Nanobody substitutions against a BRCT domain protein from Bacilli

The surface this nanobody covers is largely helical and hydrophobic, with loops at its edges. It belongs to a BRCT domain-containing protein from Bacilli. Nothing here is measured in a lab: structures and outcomes alike are computed.

Target sequence: MKDLSQQPIIFTGKLNSLTRLQAQQLAAMLGAFPQTNMNQKIKYVIAGQIEQSMFEILTTKKIKYAETHSVEILNESEFLKWCIWRLQQKNSF

Starting nanobody: QVQLQESGGGLVQPGGSLRLSCAASGLTSSVYLMSWYRQAPGKERELVATTLSVGGVTQYADSVKGRFTISRDNAKNTVSLQMNSLKPEDTAVYYCNLLFPARGRLQEYWGQGTQVTVSS

Backbone model:
Amino acid sequence: MKDLSQQPIIFTGKLNSLTRLQAQQLAAMLGAFPQTNMNQKIKYVIAGQIEQSMFEILTTKKIKYAETHSVEILNESEFLKWCIWRLQQKNSF
Amino acid sequence: QVQLQESGGGLVQPGGSLRLSCAASGLTSSVYLMSWYRQAPGKERELVATTLSVGGVTQYADSVKGRFTISRDNAKNTVSLQMNSLKPEDTAVYYCNLLFPARGRLQEYWGQGTQVTVSS
Repeated sequence: MKDLSQQPIIFTGKLNSLTRLQAQQLAAMLGAFPQTNMNQKIKYVIAGQIEQSMFEILTTKKIKYAETHSVEILNESEFLKWCIWRLQQKNSF
Repeated sequence: QVQLQESGGGLVQPGGSLRLSCAASGLTSSVYLMSWYRQAPGKERELVATTLSVGGVTQYADSVKGRFTISRDNAKNTVSLQMNSLKPEDTAVYYCNLLFPARGRLQEYWGQGTQVTVSS
């Protein structure tokens, strides 16, 4: 499991069980650093589904950037497993 | 203030089934971890099953996998534990536990417990 604590992360695509705001708030509360724009400090991309809309191009660009710059890509399930693990540590954030 | 109300405990024969419920009131967070723990006399409290309020992620103790199923209703902030194929070693007080982050701190609440007795 990848530990997202104190890491800059960015969400892209549609998440099945969370809004973008909920996912960002949860990540921040658990000690990650969610970002709104792709940048060179990003360590992890959390990739949801690619929507058939104007957002498809942006999602594809973030994924393509990650693949070519050694940025690790996680899916929603992997992100949520980190959330459970972090909560079960019962440590201060 | 958050309050947890458990129900569904009782006496059942080996091989029988019970369904426990835990209702959370006063909870303002949409993201939380709800768990069932149990404690038999003279033993330490142990995690039985846990579920995250989003994503459908669940975890079970090895001793109950395949027999117990945790489920939740986010609209009612209620979590249930369906316990099938019950054994005498499942006899314990079952506690509901709620964890959620708020204002940089982990908030934790416990129910009062419900007795489950599996006996011939």

Numbering runs sequentially along each chain, without an antibody scheme. Two helical stretches of the target supply L26, M29 and L30, and L80, I84 and L87. At the start, the binder's CDR1 sits against L26, I84 and L87, its CDR2 against S17, L18, L80 and I84, and its CDR3 against M29, L30 and the target's tail. Substitutions are always in the binder, and each design is built on and compared with the reference, the best design so far.

With V57→W, G104→W and E108→P, the complex is predicted to be more loosely bound. In the reference, V57 rests on target L80 and I84, G104 grazes F93, and E108 forms a salt bridge with K90. The variant cannot be placed reliably. Proline gives up the charge and two tryptophans may crowd the interface, but the effects cannot be separated.

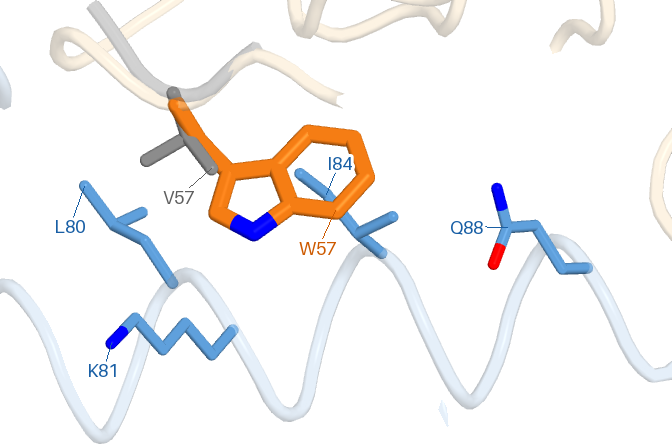
V57→W laid onto the reference pose near target L80 and I84, with the old side chain gray, the new one orange and target residues blue. The close-ups each come from a single predicted structure, whose polar contacts are dashed; the text goes by what most predictions agree on, which may be fewer bonds.

The design with P101→M, A102→S and L106→V is predicted to bind far more tightly, and becomes the reference. M101 keeps proline's contacts with target M29 and L30 but leaves L87 and F93. V106 takes up L87, stays against K90 and gains a backbone hydrogen bond to N91, while binder R105 also reaches N91. Position 102 makes no lasting contact either way. Flexible methionine may suit the hydrophobic patch while letting CDR3 settle along the tail.

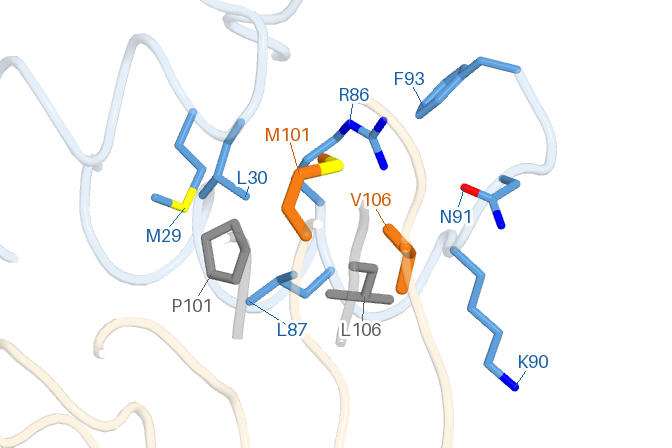
P101→M and L106→V with target M29, L30, L87, K90 and N91.

Against the reference, V54→I and V57→A are predicted to make a better binder, and both carry forward. Valine at 54 reaches only target L18, whereas isoleucine, one carbon larger, also meets Q22 and L26. A57 keeps L80 and lets go of I84. Fuller burial at 54 is a plausible explanation, though the pair is tested together.

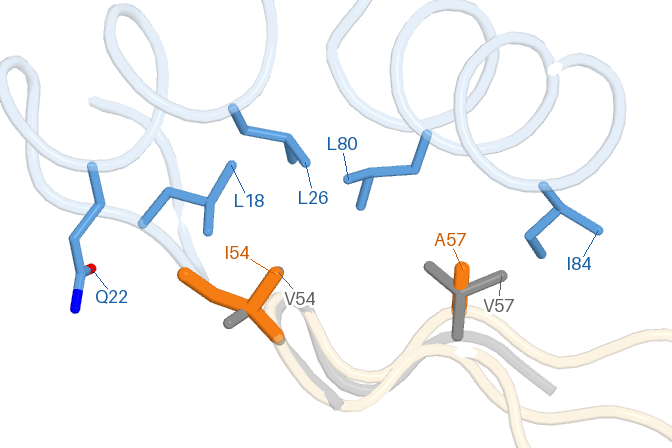
V54→I and V57→A with target L18, Q22, L26, L80 and I84.

For L33→M, I54→V and G55→D, the computed outcome is a large loss of engagement. No dependable binding arrangement emerges. The design alters L33, which lies across target I84, L87 and Q88, and shortens the side chain spanning L18, Q22 and L26. It also replaces a glycine whose backbone hydrogen-bonds to S17, perhaps restricting that turn.

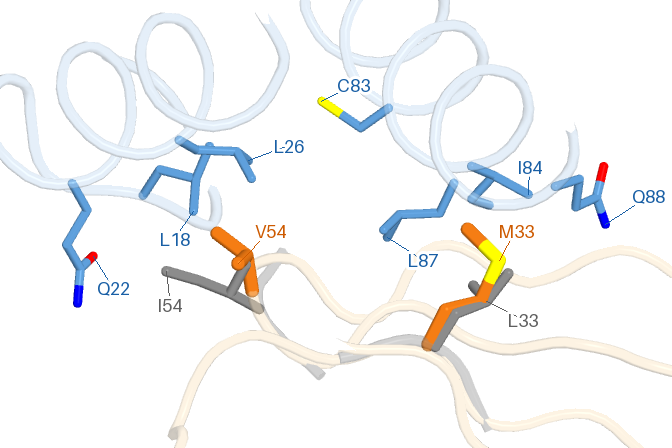
L33→M and I54→V laid onto the reference pose near target L18, Q22, L26, I84 and L87.

T50→R, L99→F and V106→F are expected to weaken binding greatly. In the reference, T50 skims target I84 and Q88, L99 and V106 lean on K90, and V106 hydrogen-bonds to N91. All three replacements are larger, so crowding is possible, but the modelled complex is too uncertain to show it.

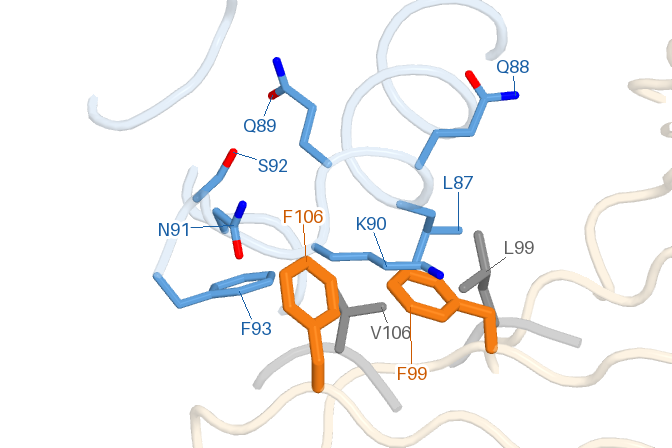
V106→F and L99→F beside target L87, K90 and N91.

With V31→F, F100→S and M101→V, the modelled complex seems more loosely bound. F31 expands from target M29 alone to L26, M29, L30 and L87, and position 100 loses a faint touch on L87. V101 keeps M29 but trades L30 for F93. CDR3 gains other contacts with F93, while binder R105 and V106 lose their hold on N91. That rearrangement may outweigh what the ring adds.

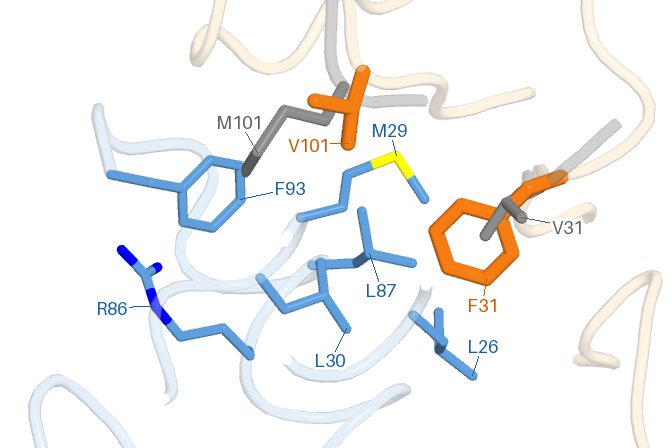
M101→V and V31→F with target L26, M29, L30, L87 and F93.

Combining V31→F with G56→T and L99→K gives tighter predicted binding and a new reference. This time F31 lies across target Q25, L26 and M29, a broad surface that suits a ring. T56 meets S17 as the hydrogen bond from binder G55 disappears. K99 leaves target K90, possibly through charge repulsion, and only brushes L87. Elsewhere, binder L52 gains C83, A57 gains I84 and M101 gains R86, so the benefit may be spread across the loops.

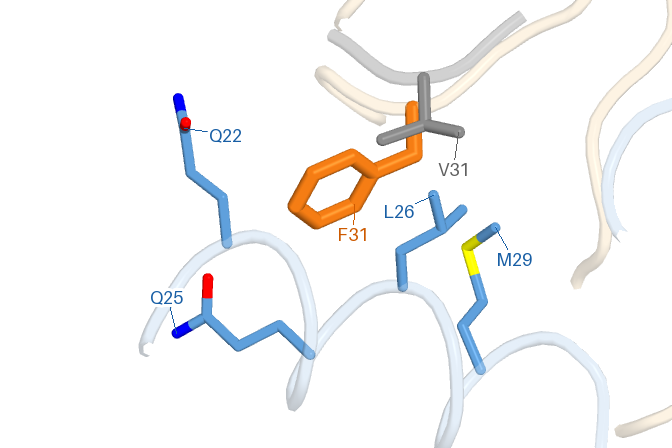
V31→F with target Q22, Q25, L26 and M29.

I54→M, T56→A and V106→Y are predicted to leave the binder about as good as the reference, which stays. M54 keeps target Q22 but loses L18, and A56 hydrogen-bonds to S17 through the backbone. Y106 lies against K90 and N91 and makes a backbone hydrogen bond to S92, as binder R105 loses both N91 and S92. Gains and losses may cancel, and position 106 can evidently hold an aromatic ring.

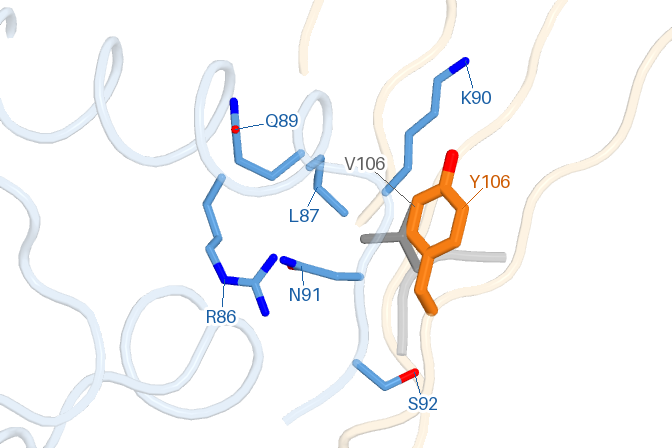
V106→Y with target L87, K90, N91 and S92.

The predicted result of F31→V and A57→V is a loss in binding. V31 retains only target M29, giving up Q25 and L26. V57 touches the same L80 and I84 as alanine, while binder L52 loses C83. Reduced coverage at 31 is the more visible cost, although extra bulk at 57 could contribute.

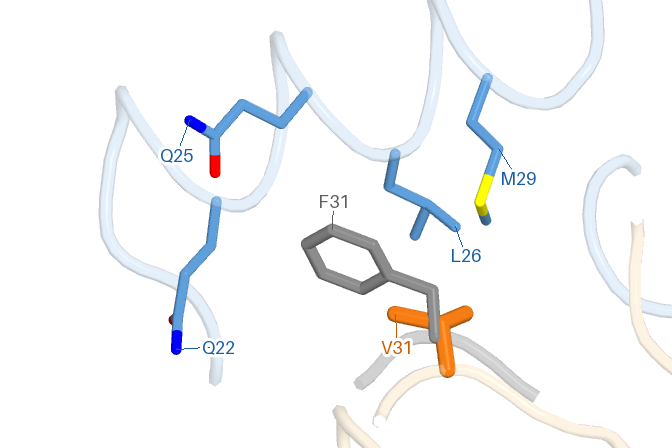
F31→V with target Q25, L26 and M29.

S29→F and F100→S are expected to leave binding essentially unchanged, and are not kept. Binder S29 only grazes target M29, and phenylalanine finds no lasting partner there. Position 100 stays in faint contact with L87 with either side chain. Both positions appear peripheral, which suggests F100→S was not the main problem in its earlier combination.

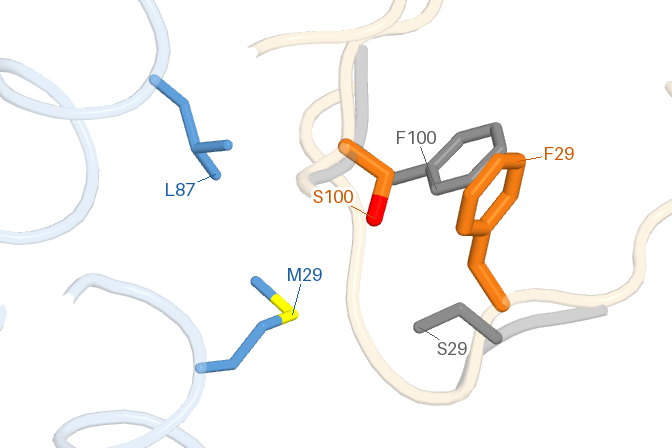
F100→S and S29→F near target M29 and L87.

With F31→I, L33→G and F100→K, the complex is predicted to be far more loosely bound. I31 preserves the contacts with target Q25, L26 and M29, and K100 loses only a marginal one. G33, however, gives up I84 and scarcely reaches L87. Binder T50 gains a hydrogen bond to Q88, but R105 releases N91 and S92. Removing leucine from the middle of a hydrophobic interface is the likeliest cause.

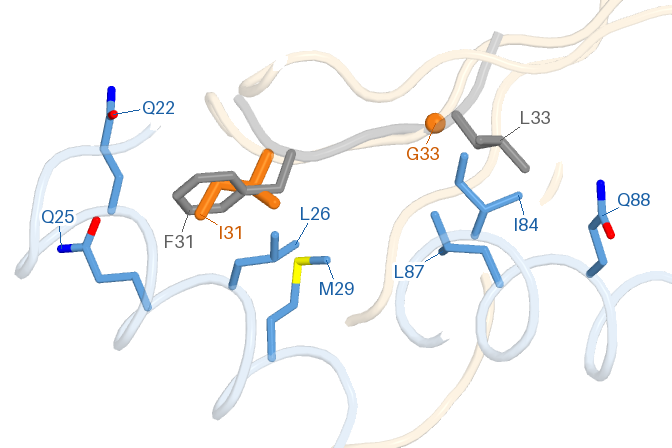
F31→I and L33→G with target Q25, L26, M29, I84 and L87.

The S29→N, R105→Y and V106→I design and the reference are predicted to bind about equally, so the reference stands. N29 has no stable contact. Y105 keeps target N91 and exchanges arginine's hydrogen bond to the S92 backbone for contact with F93. I106, branched like valine, retains L87 and the backbone hydrogen bond to N91, and adds Q89. The tail seems to accept several chemistries.

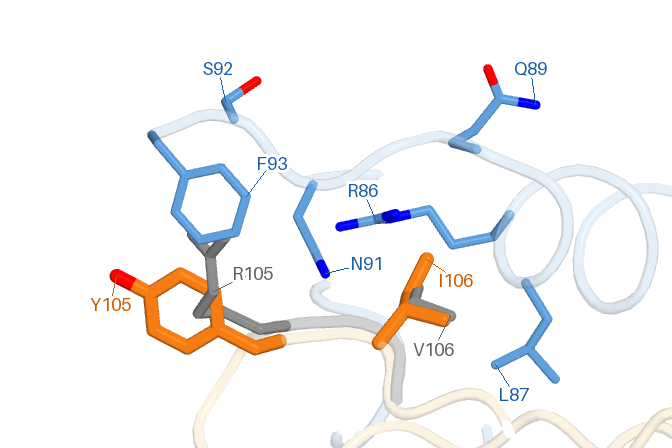
V106→I and R105→Y with target L87, Q89, N91, S92 and F93.

Against the reference, F31→V and M101→V are predicted to make a much poorer binder. V31 again shrinks to target M29 alone. V101 drops L30 and R86 for F93, binder G104 forms a backbone hydrogen bond with F93, and R105 loses N91 and S92. Both designs with V101 show this shift toward F93, suggesting that a short branched side chain cannot seat CDR3 as methionine does.

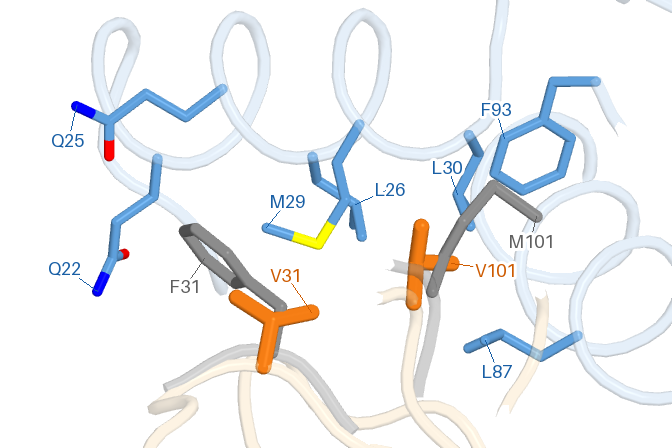
M101→V and F31→V with target Q25, L26, M29, L30 and F93.

For K99→V, M101→W and V106→D, the computed effect on engagement is a large loss. The variant finds no trustworthy position on the target. K99 was only lightly involved, but tryptophan may be too bulky for methionine's place against target M29, L30 and R86. Aspartate also puts a charge where valine met hydrophobic L87.

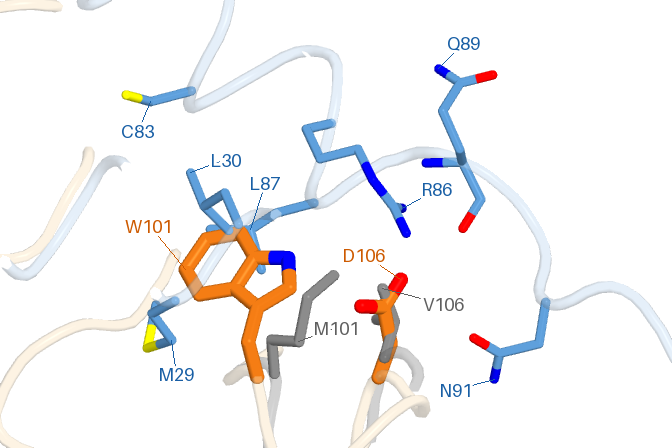
M101→W and V106→D laid onto the reference pose near target M29, L30, R86, L87 and N91.

I54→G and V106→L are expected to weaken binding sharply. Without a side chain, position 54 abandons target L18 and Q22 and just skims S17. L106 loses the hydrogen bond to N91 and only grazes L87 and Q89, while binder M101 slips off L30 and R86. Both ends of the interface appear to loosen, so neither substitution can take the blame alone.

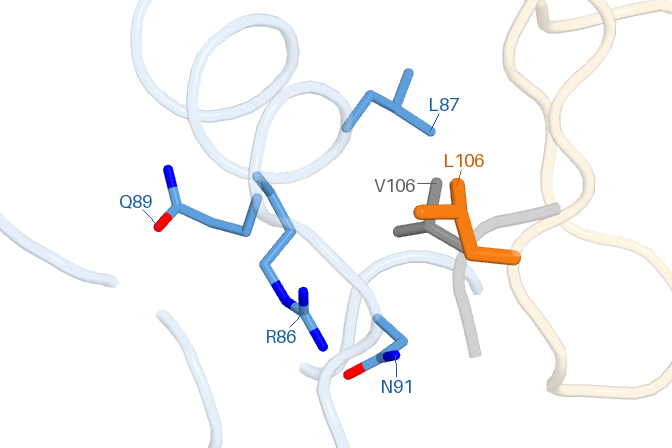
V106→L with target R86, L87, Q89 and N91.

With F31→P, T56→V and R105→K, the modelled complex seems about as tightly bound, and the reference is retained. P31 covers the same target Q25, L26 and M29 as phenylalanine, so aromaticity appears unnecessary. V56 stays against S17 and adds a backbone hydrogen bond to it. K105, positive like arginine, keeps N91 and the hydrogen bond to the S92 backbone.

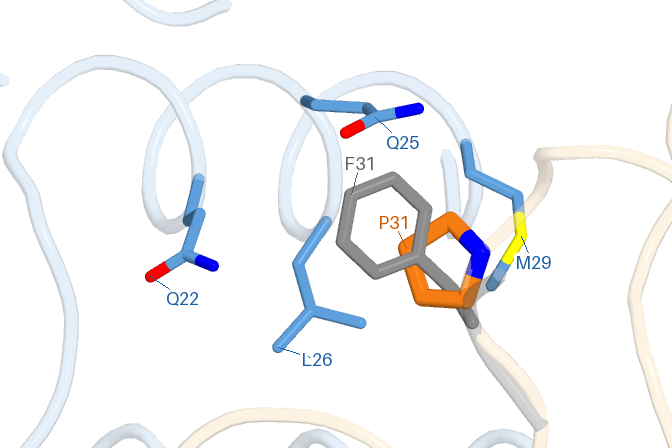
F31→P with target Q25, L26 and M29.

The L33→F and I54→T design is predicted to bind far more weakly than the reference. The nanobody docks differently, with F33 leaving target I84 and meeting L26, M29, L30, L87 and F93. The smaller, polar T54 loses L18 and hardly reaches Q22. The ring may not fit leucine's space, and its broad contacts come with a displaced binder.

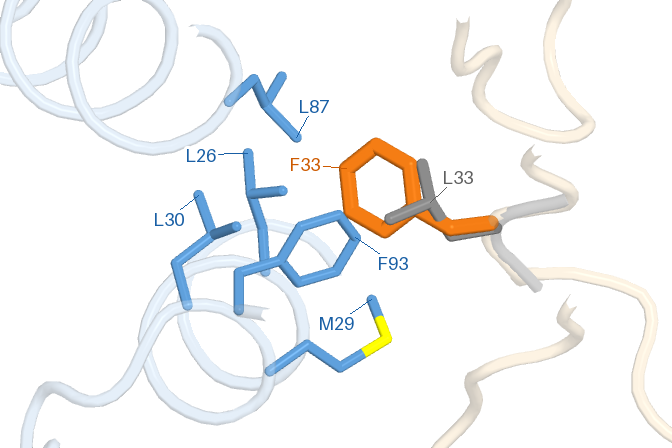
L33→F with target L26, M29, L30, L87 and F93, with the old binder laid onto the new pose.

The best design overall carries V31→F, V54→I, G56→T, V57→A, L99→K, P101→M, A102→S and L106→V. It is predicted to bind far better than the start, with a confidently modelled interface.

Final nanobody: QVQLQESGGGLVQPGGSLRLSCAASGLTSSFYLMSWYRQAPGKERELVATTLSIGTATQYADSVKGRFTISRDNAKNTVSLQMNSLKPEDTAVYYCNLKFMSRGRVQEYWGQGTQVTVSS

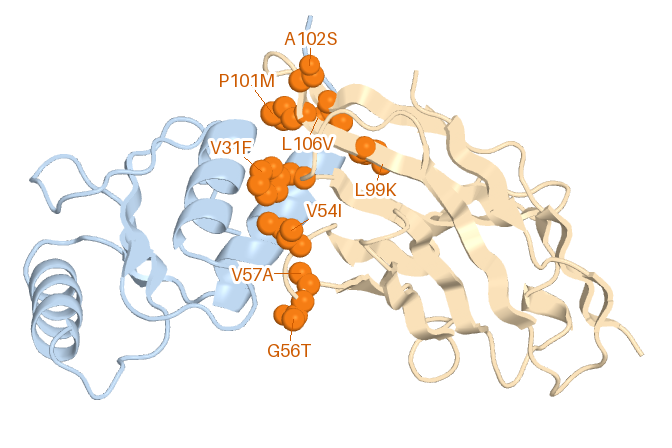
The final complex, with the target pale blue, the binder pale orange and side chains that differ from the start as orange spheres.

The predictions favor well-fitted hydrophobic side chains over this target's helices, though substitutions always came in groups and individual roles remain inferences. Binder L33 sits against target I84 and L87, with L52 and a small A57 covering L80 and I84. Position 31 does best spanning target Q25, L26 and M29, with phenylalanine or proline. Position 54 favors isoleucine against L18 and Q22, with methionine tolerated, and position 101 favors methionine against M29, L30 and R86.

At the tail, the predictions favor valine or isoleucine at binder position 106, touching target L87 and hydrogen-bonding to N91 through the backbone, although tyrosine finds an alternative fit. Binder position 105 accepts arginine, lysine or tyrosine, 56 accepts several small residues, and 29 and 100 appear to matter little. They argue against replacing L33, putting glycine or threonine at 54, returning to valine at 31, or using valine or tryptophan at 101.